Shaping a nanobody against an Agenet domain-containing protein

The target was an Agenet domain-containing protein from fabids, possibly a single domain of it.

Target sequence: MRFLKNQKVEVCSKEEGFAGSFYEATILNPLYINGNEVFYKVEYKNLLEENETEPLVENVPQNEIRPLPPPLSNESGFSVNELVDVFANDGWWFGRITGKRGSYFSVYFPTTCDHIEYHVSLLRPHQDWVEQKWISYK

Starting nanobody, numbered sequentially along the chain: EVQLQASGGGLVQAGGSLRLSCAASRSSFSLYIMGWYRQAPGKQRELVASIGIFGSTNYPDSVKGRFAISRDNAENTVYLQMNSLKPEDTAVYYCNTKRYSGEAFWGQGTQVTVSS

Computed backbone of the complex, before any changes:
């Protein structure tokens, strides 16, 4: 899979503690190495450098990058047991709806074992990027 | 650069308690995974507590129930409460924080010595 300069993507870090997250970024340029691994320099939309004034820029391995997911309608709302991503901590975090209270949803995060309630405006339907195809569960 | 300042180490008798603290210099604290590690002489550095971005904690069996990590995002500080200390807890304790990229920043170590 090859990403183009200026393409919007999501970084799916494999670092312990960040599994199940998707952080929006933009491709700046590829970095080819003499092994079998390709990196991309990316600029994050919502994460900042240590100076807290400039976007975070880093080199990310190709296998931790996916395209920006296509938008999906949520006009039918969300149901218990539905797979979602929650926008929290400046990124999207995979979870499962476990309950509903008005416009708020209880979400279990399997990768962190947290269970927290969020307003519906912070949810999107979850999608997986597998073998260059989007898989929807809605 | 993120700067970490660890404190609270010292000499304590077995069965005693210590509270370590580690302050970070940056307001982006909520974006970091925080952890405490220890290294005894002649041994590998090992994790003793971690706290994730949503606040869930993790401990190895050797300290579970005795050690508690917590964080204060408003003060950019992580704490390690160590209770029921044993001589085998003697080590240099290090705090760290980790960015989304996996880049880790380490504090200076603080010596904890538990006498029998």
């Amino acid at each position: 899979m090859r990403f183009l300069k200026n393409q919007k993507v999501e970084v799916c870090s494999k670092e312990e503690g960040f599994a199940g997250s998707f952080y929006e970024a933009t491709i700046l340029n590829p970095l080819y190495i003499n092994g079998n691994e390709v990196f991309y320099k990316v600029e994050y939309k919502n994460l900042l450098e240590e100076n807290e004034t400039e976007p975070l820029v880093e080199n990310v391995p190709q296998n931790e990058i996916r395209p920006l997911p296509p938008p999906l309608s949520n006009e039918s709302g969300f149901s218990v047991n539905e797979l979602v991503d929650v926008f929290a901590n400046d990124g999207w975090w995979f979870g499962r709806i476990t309950g509903k209270r008005g416009s708020y949803f209880s979400v279990y995060f399997p990768t962190t074992c947290d269970h927290i309630e969020y307003h519906v405006s912070l949810l999107r339907p979850h999608q997986d990027w597998v073998e260059q195809k989007w898989i929807s569960y809605k | 650069e993120v700067q970490l300042q660890a404190s609270g180490g010292g000499l304590v008798q077995a069965g005693g308690s210590l509270r370590l603290s580690c302050a970070a210099s940056r307001s982006s604290f909520s974006l970091y995974i925080m952890g405490w590690y220890r290294q005894a002489p002649g041994k590998q550095r090992e994790l003793v507590a971690s706290i994730g971005i949503f606040g869930s904690t993790n401990y190895p069996d050797s300290v579970k129930g005795r050690f508690a990590i917590s964080r204060d995002n408003a003060e950019n500080t992580v704490y390690l409460q160590m209770n029921s200390l044993k001589p085998e807890d003697t080590a240099v304790y290090y705090c760290n924080t980790k960015r989304y990229s996996g880049e880790a920043f380490w504090g200076q170590g603080t010596q904890v010595t538990v006498s029998s």

All structures and outcomes here were computed, with a prediction rather than an assay deciding each comparison.

The first candidate carried F54Y/R99F/F105M. The nanobody's F54, in CDR2, lay against target A88, W93, F109, T112, D114 and I116. In CDR3, R99 formed a salt bridge with target E49, and F105 touched target E50. The candidate came out far behind the starting design in the prediction. It could not be placed reliably, leaving the cause open, although a tyrosine hydroxyl may have suited the largely nonpolar patch poorly.

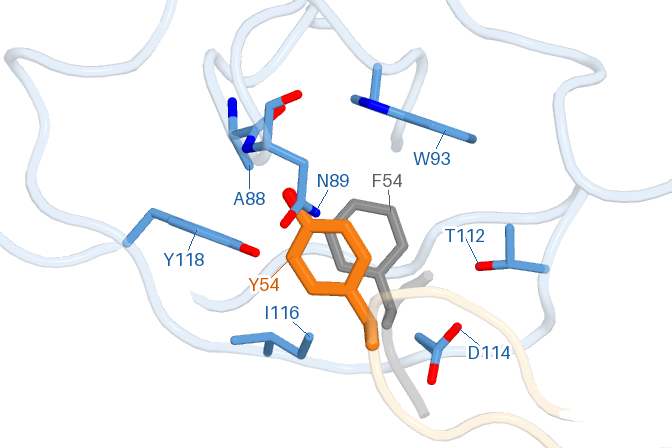
F54Y laid onto the earlier pose near target A88, W93 and I116, with the old side chain gray, the new one orange and target residues blue. The close-ups each come from a single predicted structure, whose polar contacts are dashed; the description keeps to bonds found in a majority of the models.

S28L/L31G/Y100F/G102R was also made from the starting design. In CDR1, the S28 backbone hydrogen-bonded to target E52, and L31 touched target L47 and D90. In CDR3, G102 grazed target E15, while Y100 sat in a pocket of target V11, S13, F18, Y23, Y44 and L47, hydrogen-bonding to V11, S13 and nearby S21. The set was predicted to improve binding and became the best design so far. F100 kept the packing without those hydrogen bonds, and R102 formed salt bridges with target E15 and E64. Since L28 and G31 made little or no contact, the gain probably came from CDR3, where a positive charge now met an acidic surface.

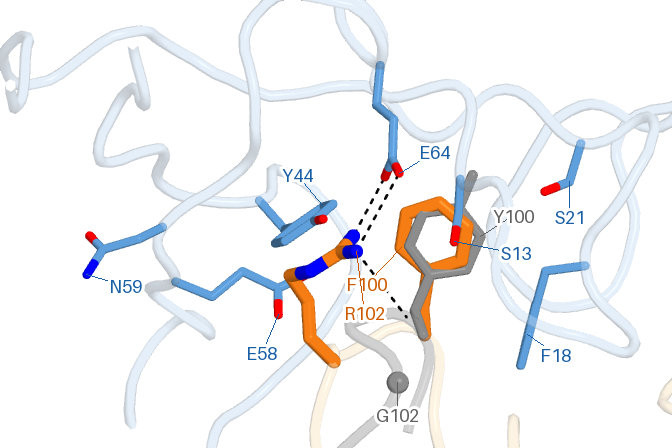
Y100F and G102R with target S13, F18, Y44 and E64.

Next came G31A/F54Y/S56H. G31 brushed target F18, F54 covered the patch around target W93, and S56 in CDR2 hydrogen-bonded to target D114. Predicted binding was greatly impaired. No dependable pose emerged, but the larger side chains may have crowded a close fit.

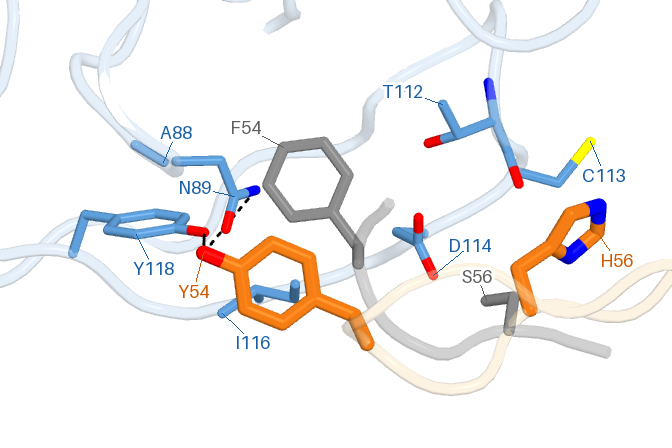
F54Y and S56H with target T112, D114 and I116.

R26K/I33V/S56L/R99S altered all three loops. In CDR1, R26 engaged target E50 and E52, and I33 rested on target G17 and F18. S56 hydrogen-bonded to target D114, and R99 to the target's L48 backbone. The prediction put this candidate far behind, with a placement too uncertain to show which change mattered.

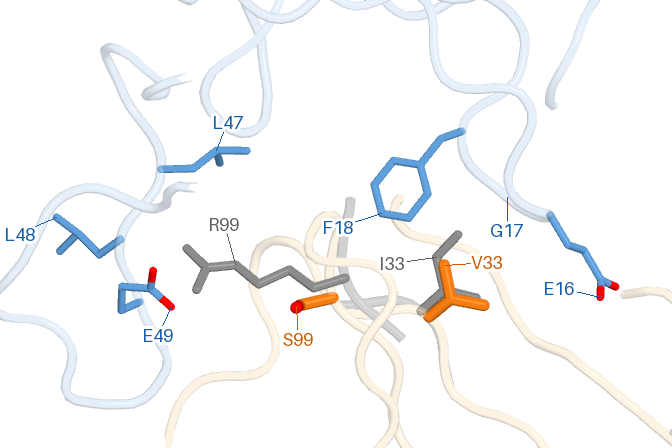
I33V and R99S with target G17, F18, L48 and E49.

S101A/E103P/A104P was confined to CDR3, where S101 touched target L56 and the other two residues had no stable contact. It came out ahead in the prediction and was carried forward. The A101 backbone hydrogen-bonded to target E15, while R102 now paired with target E49 and lay against L56. Neither proline made steady contact, so any contribution probably came from restricting the loop's shape.

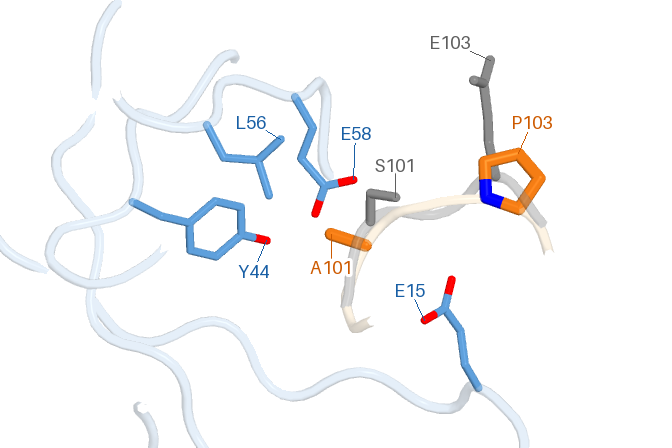
S101A and E103P with target E15, Y44, L56 and E58.

G31S/I33R/S56E replaced a glycine skimming target F18 and N89, an isoleucine on target G17 and F18, and the serine bonded to target D114. It was predicted to impair binding severely, and no reliable complex was found. Plausibly, glutamate was repelled by target D114 and arginine fitted poorly on a nonpolar surface.

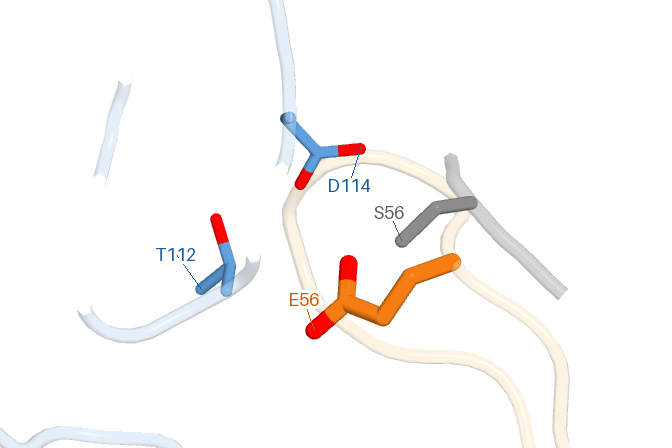
S56E with target T112 and D114.

G31L/M34V/A101G/R102G followed. G31 made only light contact and M34 no steady one. A101 hydrogen-bonded to target E15, and R102 engaged target E49, L56 and the V57 backbone. This candidate fell behind in the prediction. L31 gained packing against target N89, but both new glycines only grazed the target, suggesting that the lost CDR3 interactions and added flexibility outweighed that gain.

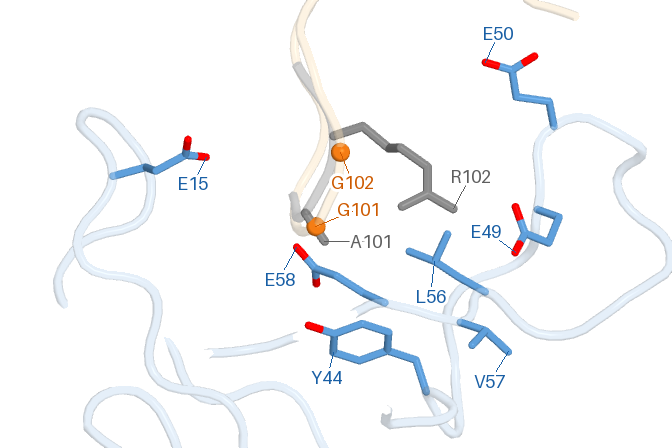
R102G and A101G with target E15, E49, L56 and V57.

G31L/I53L/F100Y/R102G changed the lightly touching G31, the pocket residue F100, the salt-bridging R102, and I53 in CDR2, which met target F18, N89 and W93. A large impairment of binding was predicted. Y100 made hydrogen bonds in the pocket, but L53 lost target N89, F54 lost target F109, and the salt bridge to target E49 disappeared. The added hydrogen bonds apparently could not compensate.

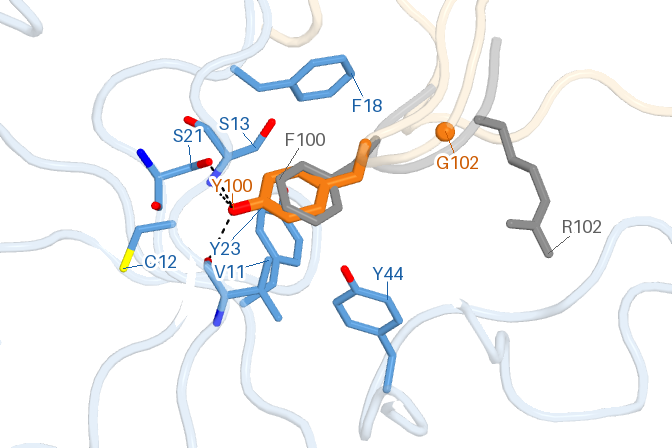
F100Y and R102G with target V11, S13, S21 and Y23.

In I53N/S56A/R102G/F105V, the original residues contacted target F18, N89 and W93 (I53), D114 (S56), E49, L56 and V57 (R102) and, faintly, E50 (F105). The result trailed far behind in the prediction. N53 no longer reached target F18, A56 kept only a backbone bond to target D114, and G102 offered no charge. Removing polar side-chain interactions from two loops was a likely cause.

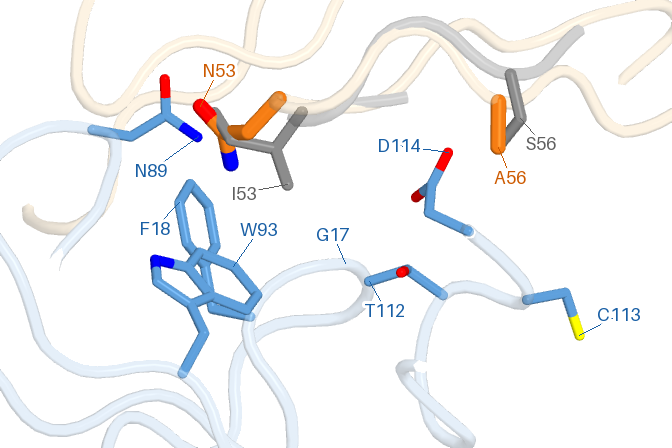
I53N and S56A with target F18, N89, W93 and D114.

Y32A/M34L/I53P changed two CDR1 residues without stable contacts, along with the isoleucine against target F18, N89 and W93. Binding was predicted to improve, making this the best design so far. P53 retained only target W93, while S27 in CDR1 gained hydrogen bonds to target E52. The mutated residues' own contacts did not explain the gain, which may have reflected better loop geometry.

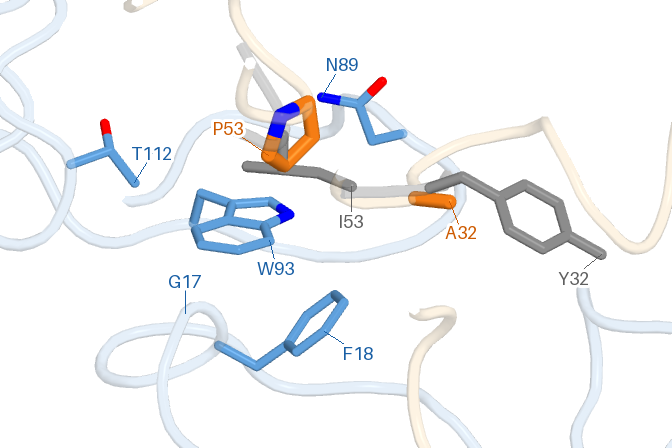
I53P and Y32A with target F18, N89 and W93.

P53R/F100Y/R102K replaced the proline on target W93, the pocket phenylalanine, and the arginine now bridging target E49 and E50. It came out far behind in the prediction, without a trustworthy pose. Keeping a positive charge at binder position 102 was not enough in this combination, though lysine could not be singled out.

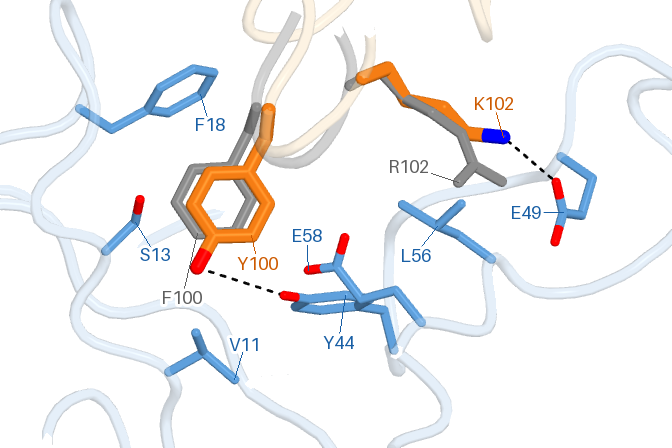
F100Y and R102K with target F18, Y44, E49 and L56.

Before S27Y/S56T/F100Y/R102P, S27 hydrogen-bonded to target E52 and S56 to target T112 and D114, while F100 filled its pocket and R102 held its salt bridges. The mutations were predicted to impair binding greatly. Y27 spread across target L48, E49, E50 and E52, and Y100 added hydrogen bonds. However, T56 lost the bond to target T112 and P102 lost the salt bridges, which probably mattered more.

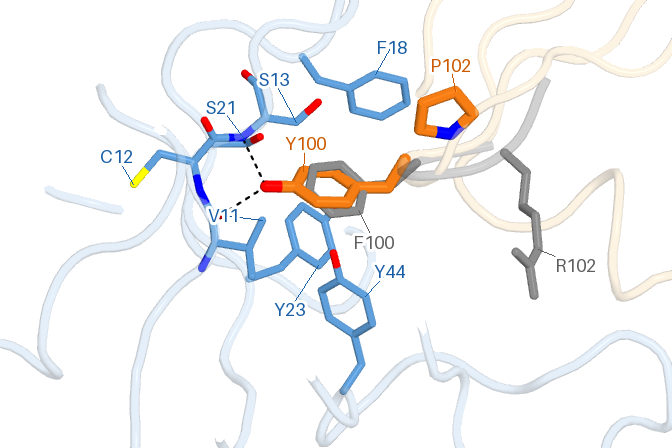
F100Y and R102P with target V11, C12, S13 and Y44.

S27D/I33S/S56R altered the binder's contacts with target E52, with G17 and F18, and with T112 and D114, respectively. The prediction placed it far behind and gave no firm pose. Aspartate beside target E52 may have been repelled, and serine would offer target F18 less surface than isoleucine had.

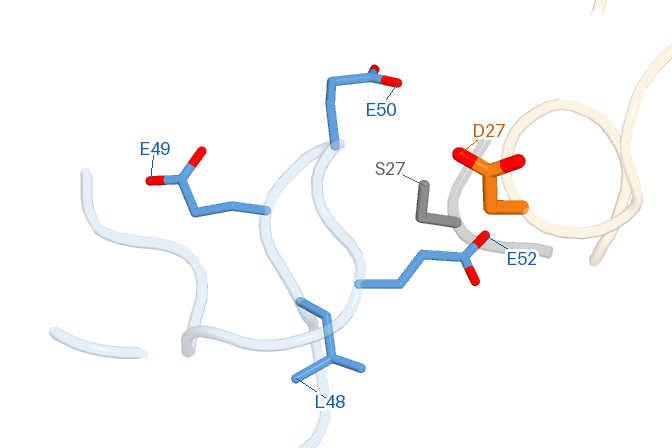
S27D with target L48, E49, E50 and E52.

G31L/F54L/A101G changed the glycine near target F18 and N89, the ring on the target's W93 patch, and the alanine contacting target E15 and Y44. Predicted binding was sharply impaired. Although L31 reached target Y23 and L47, L54 lost target A88, T112 and I116, G101 lost target Y44, and F100 lost target V11. Leucine seemingly covered too little of the W93 patch.

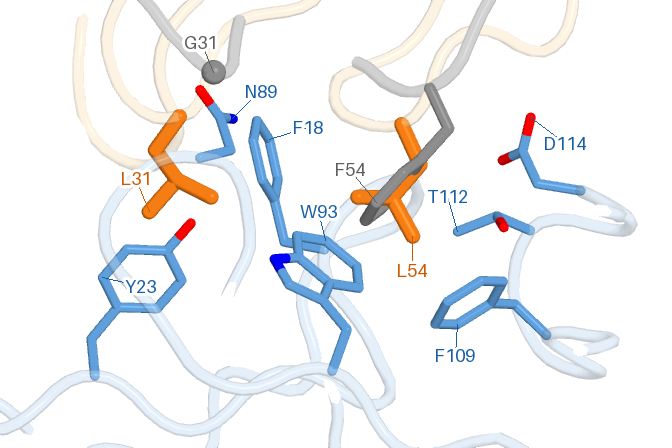
F54L and G31L with target Y23, W93, F109 and D114.

S27G/F54V/R99K replaced residues that engaged target E52, the W93 patch and the L48 backbone, respectively. This candidate landed far behind in the prediction. Its placement was uncertain, but valine was probably too short to stand in for the ring.

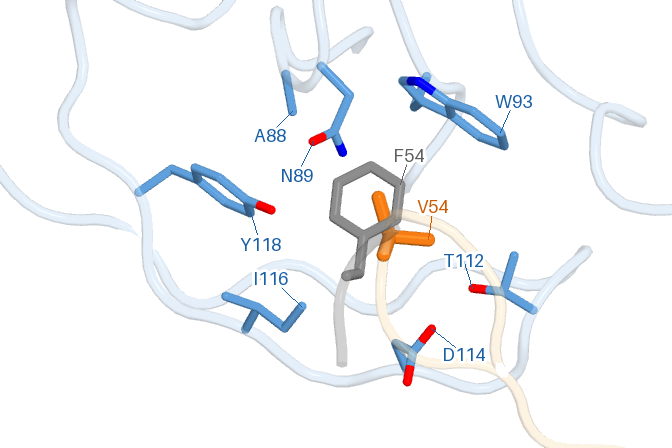
F54V with target A88, W93, D114 and I116.

G31T/F54W/R99M/F100I exchanged both closely packed phenylalanines, the lightly touching G31, and the arginine bonded to target L48. It was predicted to impair binding heavily and yielded no secure pose. The new side chains at binder positions 54 and 100 were still hydrophobic, hinting that shape mattered too.

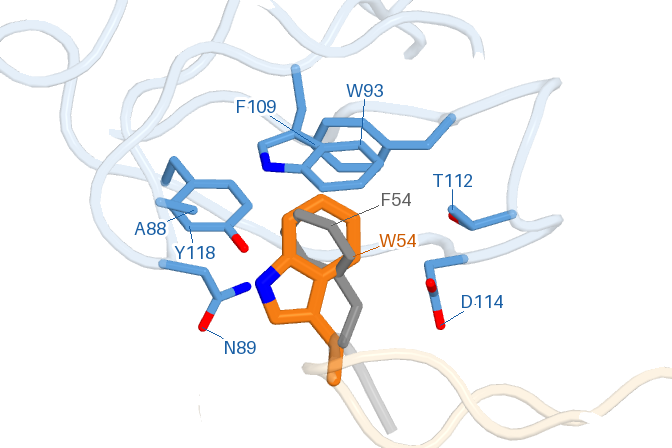
F54W with target A88, W93, F109 and Y118.

The best design overall combined S28L/L31G/Y100F/G102R, S101A/E103P/A104P and Y32A/M34L/I53P. It came out far ahead of the starting nanobody in the prediction, with a confidently modelled interface.

Final sequence: EVQLQASGGGLVQAGGSLRLSCAASRSLFSGAILGWYRQAPGKQRELVASIGPFGSTNYPDSVKGRFAISRDNAENTVYLQMNSLKPEDTAVYYCNTKRFARPPFWGQGTQVTVSS

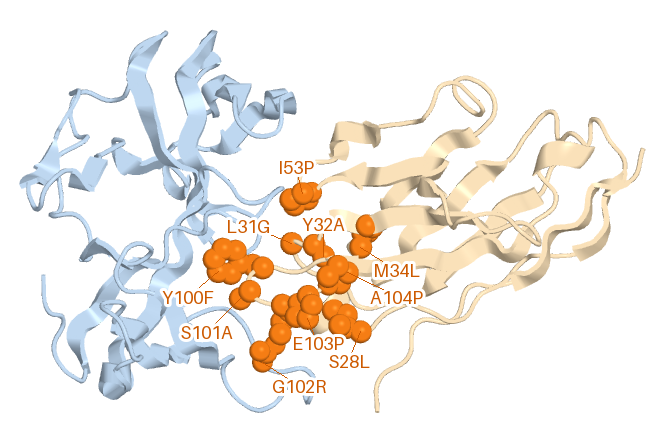
The whole final complex, with the target pale blue, the binder pale orange and side chains that differ from the start as orange spheres.

The predictions favored a binder with two phenylalanine anchors: F54 on the target's W93 patch, and F100 in the pocket lined by target F18, Y23 and Y44. Around them, they favored R102 against the acidic target E49 and E50, R99 bonded to the target's L48 backbone, and nonpolar I33 on target G17 and F18. Small hydrogen-bonding serines at binder positions 27 and 56 suited target E52 and D114, while A101 and prolines at 53, 103 and 104 may have helped shape the binder's loops.

The predictions disfavored candidates that resized either anchor or gave it a hydroxyl, replaced I33, S56, R99 or R102, or set acidic side chains beside the target's carboxylates. Because every candidate carried several mutations, these preferences remained inferences from combinations rather than isolated effects.